# Fitting a nanobody to a helical site on S-adenosyl-L-homocysteine hydrolase

A surface that mixes oily, polar and charged side chains poses an awkward problem. A binder gains by covering the nonpolar patches, but in doing so it pushes water away from polar neighbours, which then need new partners. Here a nanobody faces such a surface on the helices of S-adenosyl-L-homocysteine hydrolase from Sphingorhabdus.

Target sequence, possibly a single domain of the protein: MKKSTGGFAALAIAFSLVATPAQACWTNVEQDAARIANMNQMLMVSALRCRFGQHNFLDNYNRFIRNNNDVLSSQHHIIEGHYAKTAGHKAAFAELDKFMIGLSNYYGGGHGNPDCSKLEKLSHHLSKGRHDVESLAVLADEQVGVPRQAAQACSVNIAARR

Starting nanobody: EVQLLESGGGEVQPGGSLRLSCAASGFTISDYYMSWYRQAPGKQREWVSTIFRGGGTIYAESVKGRFTISRDNAKNTLYLQMSSLRAEDTAVYYCAKSDFPFFFNPFGELLYWGQGTLVTVKP

Predicted structure:
Amino acid sequence: MKKSTGGFAALAIAFSLVATPAQACWTNVEQDAARIANMNQMLMVSALRCRFGQHNFLDNYNRFIRNNNDVLSSQHHIIEGHYAKTAGHKAAFAELDKFMIGLSNYYGGGHGNPDCSKLEKLSHHLSKGRHDVESLAVLADEQVGVPRQAAQACSVNIAARR
Amino acid sequence: EVQLLESGGGEVQPGGSLRLSCAASGFTISDYYMSWYRQAPGKQREWVSTIFRGGGTIYAESVKGRFTISRDNAKNTLYLQMSSLRAEDTAVYYCAKSDFPFFFNPFGELLYWGQGTLVTVKP
């Protein structure tokens, strides 16, 4: 009776098929919506912080919201639509919650906290009337950029090809 | 016809607990950001907590770890479970519904308010 001891245990490294980057990627339109939401969250969290100092801009922020609620709502709906496509309609509310809470925590944790006097000037400008999506997206890109949650682009940046 | 009716306020000793309720009618609470605010005597109304459409929650730093916002969608009712209560928590507490379904605004603009319920934490 001899036992054979020559079996190689194949180390099966299971490469799980991970969802492709394209399922998680953000279109240019979706990234602009994410930039606008990012700037809005930065302003909202900063208004909480700055309201007790010399550069209280809360009235400017409230006018911005009143005058631009339709465009802001449309941009948040685009982000929800991204999550509806990538996680399903049922999960999209929860994914938008995570997105917005993540932004609030980032700025509430002291990251990227602009000076209150700078934000008073920015919010004063934003409080003047209704802004179109293109104008808001340009400002948002200058002030905060695309948030980490939406950084994976689906397409090459046209400006980078030039 | 948006109606928000708060209840559950009362007197409590320091370290005690209370549960506030907000019965909502005229809308579905899970379609909106729902919040609790409070106003202490002589102070401005301040944000306490928000529950998001998907069930995510956020809290003011002063109440984090002591208060829990929740809802019962079947009863269309918002709750605030308060524990480890302090004298500084004495205030009229208000339930609030956002005017917008897609983003949060903690500053009282474009919100619908209830009548409030008084919480008194004895010295």

Every structure, gain, loss and unchanged result described here is computed, not measured. Residues are numbered sequentially along each chain, with no antibody numbering scheme.

The starting binder reaches the target through its CDR2 and CDR3 loops. CDR2 sits by target E80, F93, D97 and I101, while CDR3 spreads over target residues from M44 to H77. Each round makes a mutation in the template, meaning the best design so far, and is judged against it.

## The aromatic stretch of CDR3

If you try F102N in the binder, what do you expect for binding? Essentially no change is predicted, so the template stays.

Binder F102 rests against target S73, H76 and H77, whereas asparagine finds no lasting partner. Binder L110 also leaves target R66. The ring apparently contributes less than its place in the interface suggests.

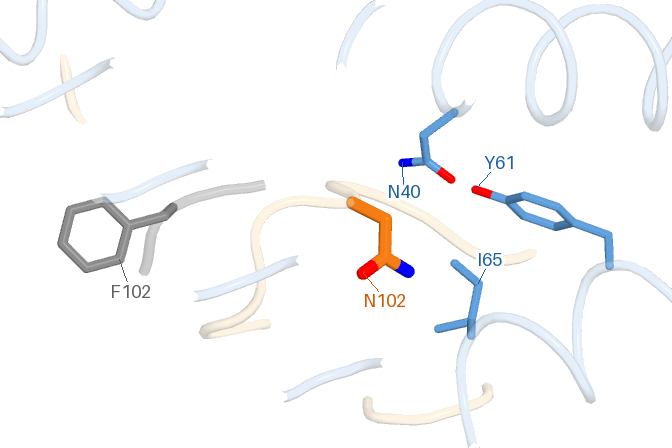
F102N near target N40, Y61 and I65, with the old binder overlaid on the new pose, the old side chain gray, the new one orange and target residues blue. Dashes in these pictures mark polar contacts in a single prediction; a bond that most other predictions lack is treated as absent in the text.

Does F107V compromise predicted binding? No, it remains about the same, and the template keeps F107.

The phenylalanine lies among target M44, A47, L48, L58 and Y61, and the smaller valine reaches only L58. However, the pose shifts: binder P106 meets target L48, and binder L110 meets target I65 as binder F103 leaves it. These adjustments may make up for the missing ring.

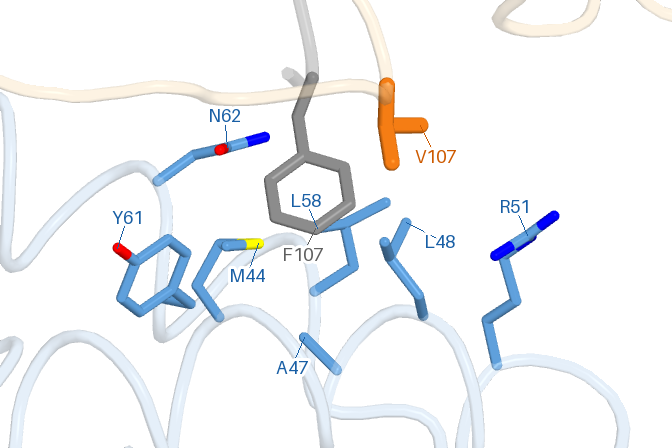
F107V among target M44, A47, L48, R51, L58, Y61 and N62.

Which is predicted to bind more tightly, the F103R variant or the template? The template, so the mutation is dropped.

Binder F103 nestles against target I65, L72, S73 and H76. Arginine retains only I65, and neighbouring binder F102 loses target H77. A flexible, charged side chain is probably a poor replacement for a flat ring on this partly hydrophobic patch, since a charge is costly to remove from water.

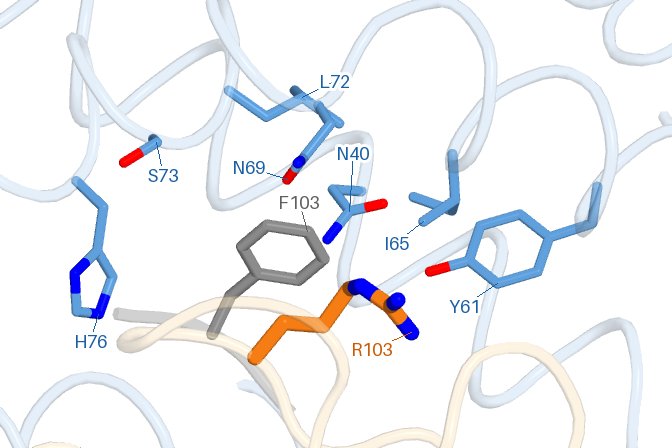
F103R with target N40, Y61, I65, N69, L72, S73 and H76.

What outcome would you anticipate from F100N? An improvement in predicted binding, and this variant becomes the template.

Binder F100 simply leans on target N69, while asparagine hydrogen-bonds to target N69 and S73. Its amide can both donate and accept hydrogen bonds, which likely suits this polar spot better than a ring does. The gain comes even though binder L110 loses touch with target R66.

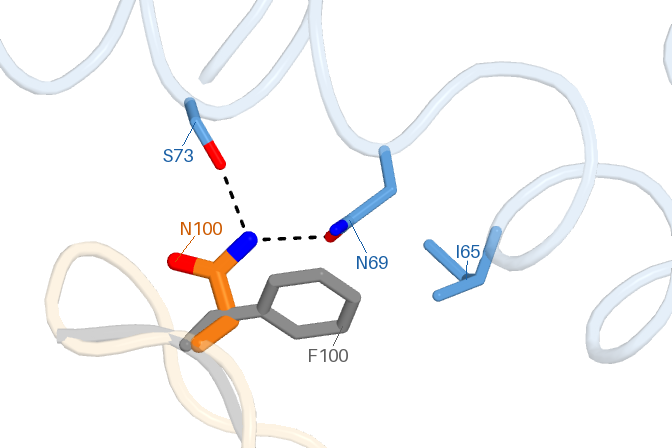
F100N beside target I65, N69 and S73.

Is P101G expected to compromise binding? No, modelled binding is intact but no better, so the template keeps its proline.

Neither residue at binder position 101 holds a steady contact with the target. Around it, binder D99 gains a hydrogen bond to target N69, and binder F102 and N105 meet target H76 and I65, respectively. Binder N100, however, loses its bond to target S73. The gains and the loss seem to cancel.

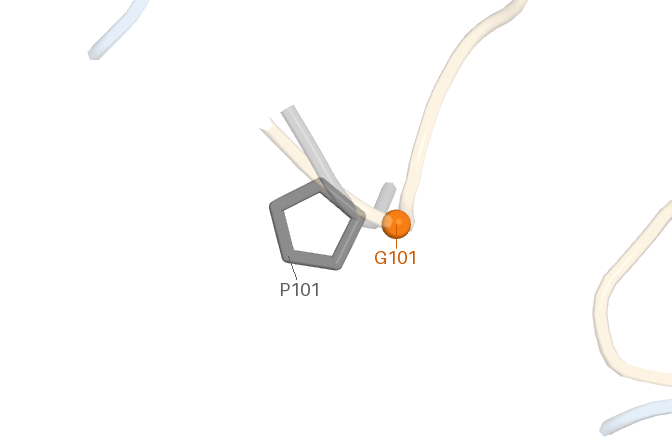
P101G, with no target residue close enough to be drawn.

## CDR2 and the base of CDR3

Compare the G56A variant with the template: which should bind more tightly? The G56A variant is predicted to, and it is carried forward.

The backbone at binder position 56, in CDR2, hydrogen-bonds to target D97 before and after the mutation. Alanine also fits against that aspartate, and binder F102 gains contact with target H76. The methyl group plausibly fills a little space without disturbing the backbone bond, and it may also steady a glycine-rich turn.

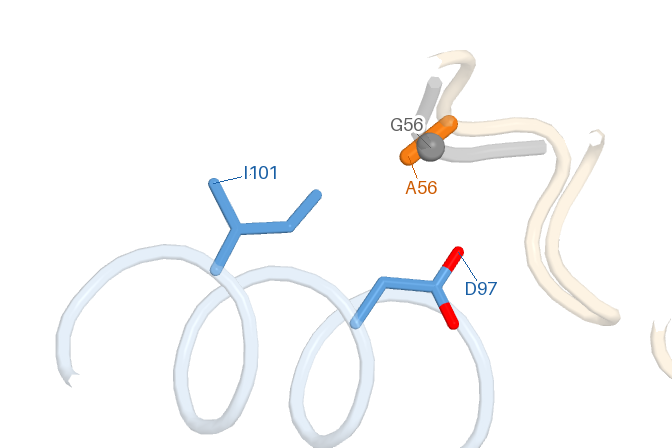
G56A next to target D97 and I101.

If you put D99K into the binder, what happens to predicted binding? It improves, and K99 joins the template.

Binder D99, at the base of CDR3, only grazes target N69, and lysine has no stable target contact at all. Elsewhere, binder I58 parts from target I101. The contacts do not explain this gain, although reversing the charge could act at a distance or alter the loop's preferred shape.

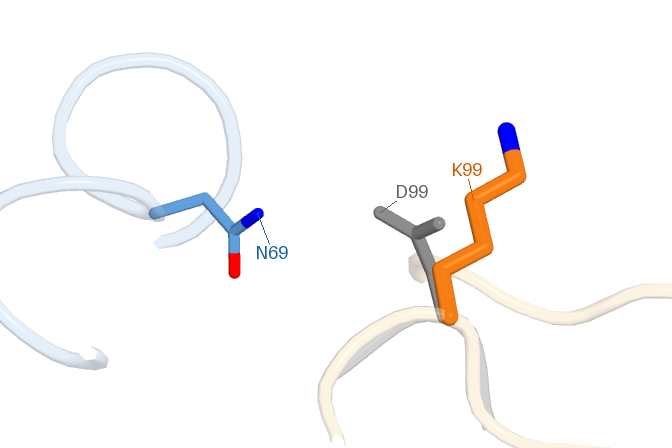
D99K near target N69.

Can you tell whether F52R compromises binding? Yes, predicted binding is weaker, and F52 stays.

Both side chains at this CDR2 position lie against target D97 and I101, so the contacts alone do not account for the decline. Arginine might seem a natural partner for D97, but no salt bridge appears. One reading is that the ring covers the hydrophobic I101 better than a charged group can.

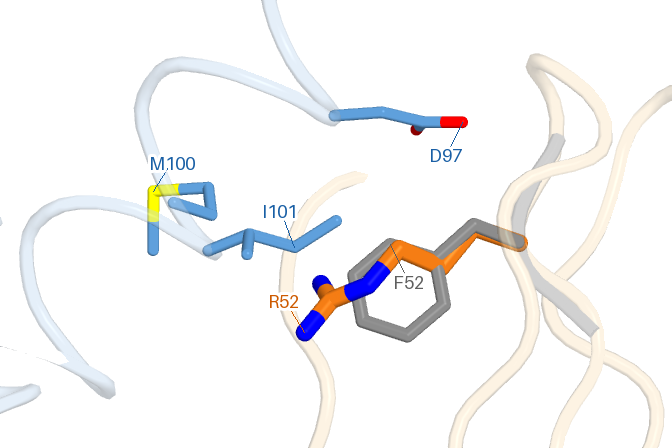
F52R with target D97, M100 and I101.

Between the R53Y variant and the template, which has the tighter modelled binding? The template, by a wide margin, and it is retained.

Binder R53 forms a salt bridge with target E80 and lies against target F93. Tyrosine keeps the F93 contact but has no positive charge to offer E80. Binder G55 and A56 also lose their backbone hydrogen bonds to target D97, and A56 no longer fits against it. A new contact between binder F102 and target F93 appears to be little compensation for this loosening of CDR2.

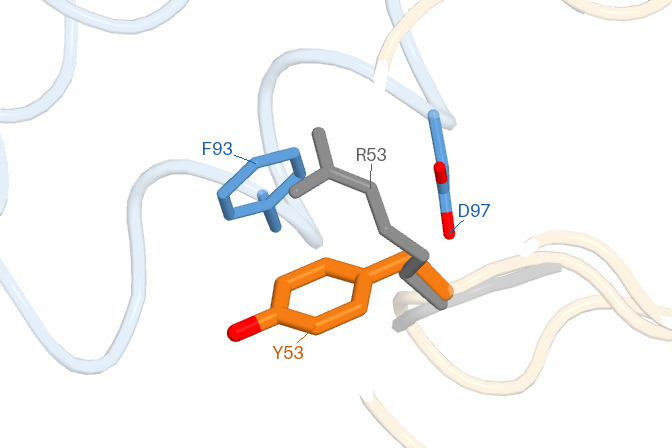
R53Y near target F93 and D97, with the old binder overlaid on the new pose.

## CDR3 beside target N69 and S73

What would you anticipate for binding with N100T? Essentially no change is computed, and N100 remains in the template.

Binder N100 hydrogen-bonds to target N69 and S73, while threonine bonds only to S73. Binder F103 gains target S73 and loses target I65. Taken with the earlier replacement of phenylalanine, this suggests that a small polar side chain matters more here than the exact set of bonds.

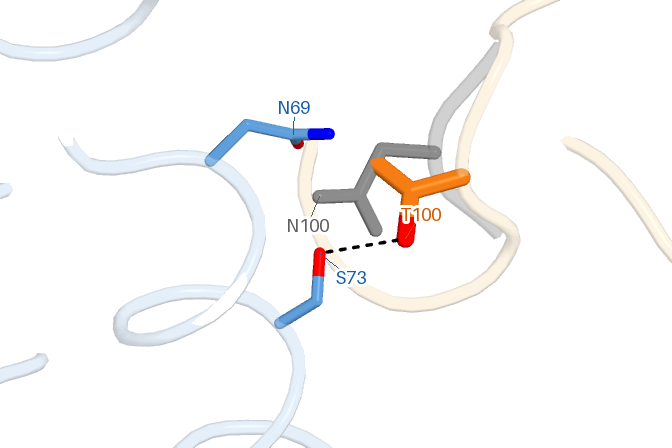
N100T beside target N69 and S73.

Does P101G compromise binding in a template that now carries G56A+D99K+F100N? It does not; it strengthens predicted binding and is adopted.

Position 101 still makes no lasting contact with the target. Binder L110 picks up target R66, while binder N100 again loses its hydrogen bond to target S73. Glycine frees a backbone that proline restrains, which may let CDR3 settle differently. The same mutation is neutral before G56A+D99K is present, so its effect appears to depend on the rest of the binder.

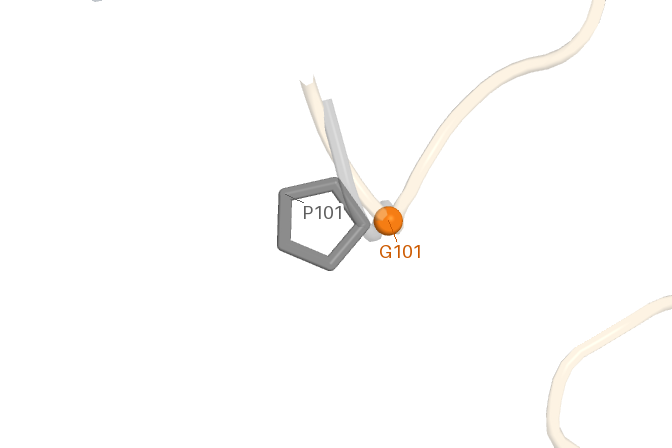
P101G, shown without target residues because none lies close enough.

## The CDR2 turn by target E80 and D97

Set the R53N variant beside the template: which is expected to hold the target more tightly? The template, by far, so R53 is kept.

Asparagine still touches target F93, but it is short and neutral, and the salt bridge to target E80 disappears. CDR3 changes too: binder F103 trades target I65 for target A37 and M100, and binder F102 loses target H77. As with tyrosine, touching F93 seems insufficient without the charge pair.

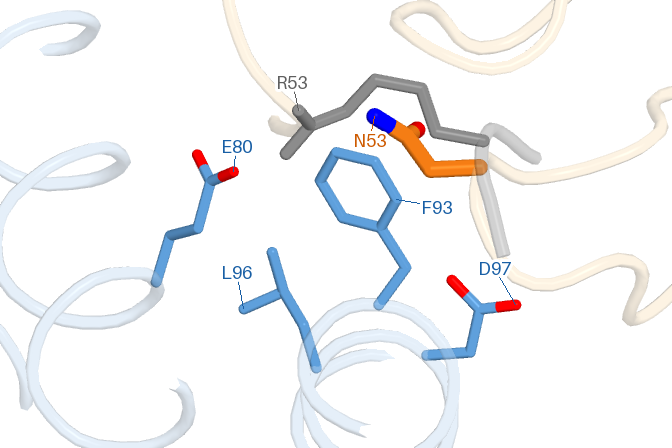
R53N with target E80, F93, L96 and D97.

If you try R53S instead, what do you expect? A decline in predicted binding, which leaves the template unchanged.

Serine likewise keeps target F93 and loses target E80, while binder F103 slips off target I65. The penalty is smaller than with tyrosine or asparagine, perhaps because less of the surrounding interface is disturbed. Every replacement tried at position 53 removes the salt bridge, making that the likeliest shared cause.

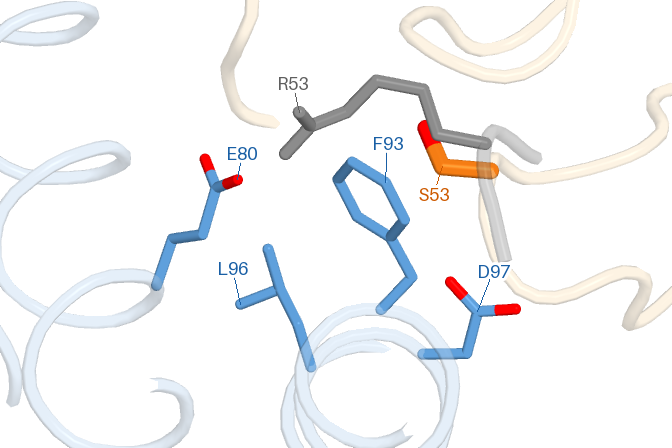
R53S with target E80, F93, L96 and D97.

Would G54R compromise binding? Yes, the predicted loss is large, and the mutation is discarded.

Binder G54 hydrogen-bonds to target D97 through its backbone. With arginine there, the binder cannot be placed reliably on the target, so no new contacts can be described. The turn may lack room for a long side chain, or it may need backbone angles that only glycine adopts easily.

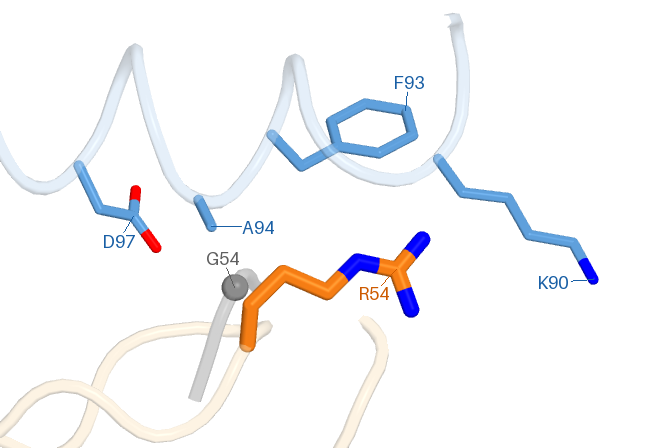
G54R with target K90, F93, A94 and D97.

## CDR3 beside target I65 and R66

Which binds more tightly in the prediction, the L110V variant or the template? The template does, by a large margin, and L110 stays.

In this template, binder L110 lies across target I65, R66 and N69. Valine keeps none of these contacts, and binder N105 and E109 also lose target I65. Valine is shorter and branches closer to the backbone, so it probably cannot reach the helix. Earlier rounds lose the contact between L110 and target R66 at no net cost, which points to the broader loss around I65 as the trouble.

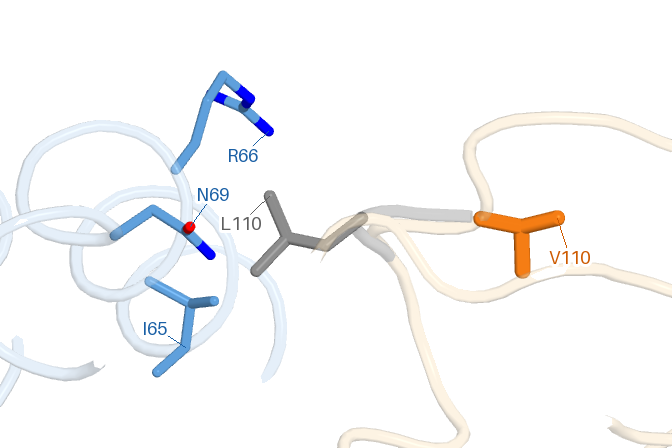
L110V beside target I65, R66 and N69.

## The whole interface

The best design carries G56A+D99K+F100N+P101G. It is predicted to bind far better than the starting nanobody, and its interface is modelled with confidence.

Final nanobody: EVQLLESGGGEVQPGGSLRLSCAASGFTISDYYMSWYRQAPGKQREWVSTIFRGGATIYAESVKGRFTISRDNAKNTLYLQMSSLRAEDTAVYYCAKSKNGFFFNPFGELLYWGQGTLVTVKP

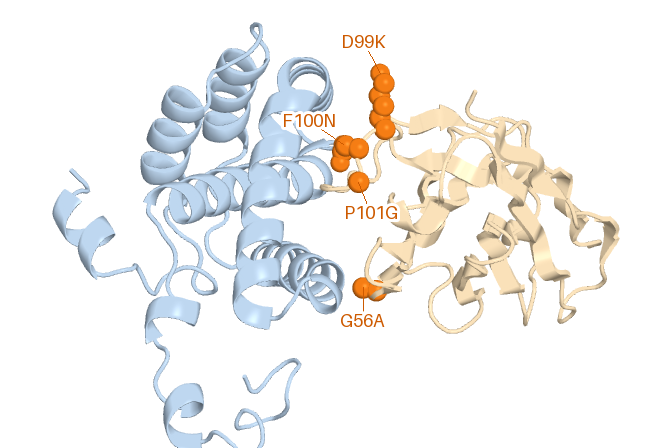
The whole final complex, with the target pale blue, the binder pale orange and the side chains that differ from the start as orange spheres.

In CDR2, the predictions favor arginine at binder position 53 to pair with target E80, and phenylalanine at 52 against target D97 and I101. They also favor a compact turn of G54, G55 and A56 that offers its backbone to target D97.

In CDR3, they favor a hydrophobic ring at binder position 103 against target I65, L72 and H76, and the reach of leucine at 110 across target I65, R66 and N69. Position 100 suits a small hydrogen-bonding residue, with asparagine and threonine about equal. Lysine at 99 and, in the later template, glycine at 101 help without steady contacts of their own. Binder E109 forms a salt bridge with target R66, but its worth is untested. Binder F102 and F107 touch the target broadly, yet each tolerates the smaller residue tried in its place.

The predictions argue against removing the charge at binder position 53, shortening the side chain at 110, or placing arginine at 52, 54 or 103.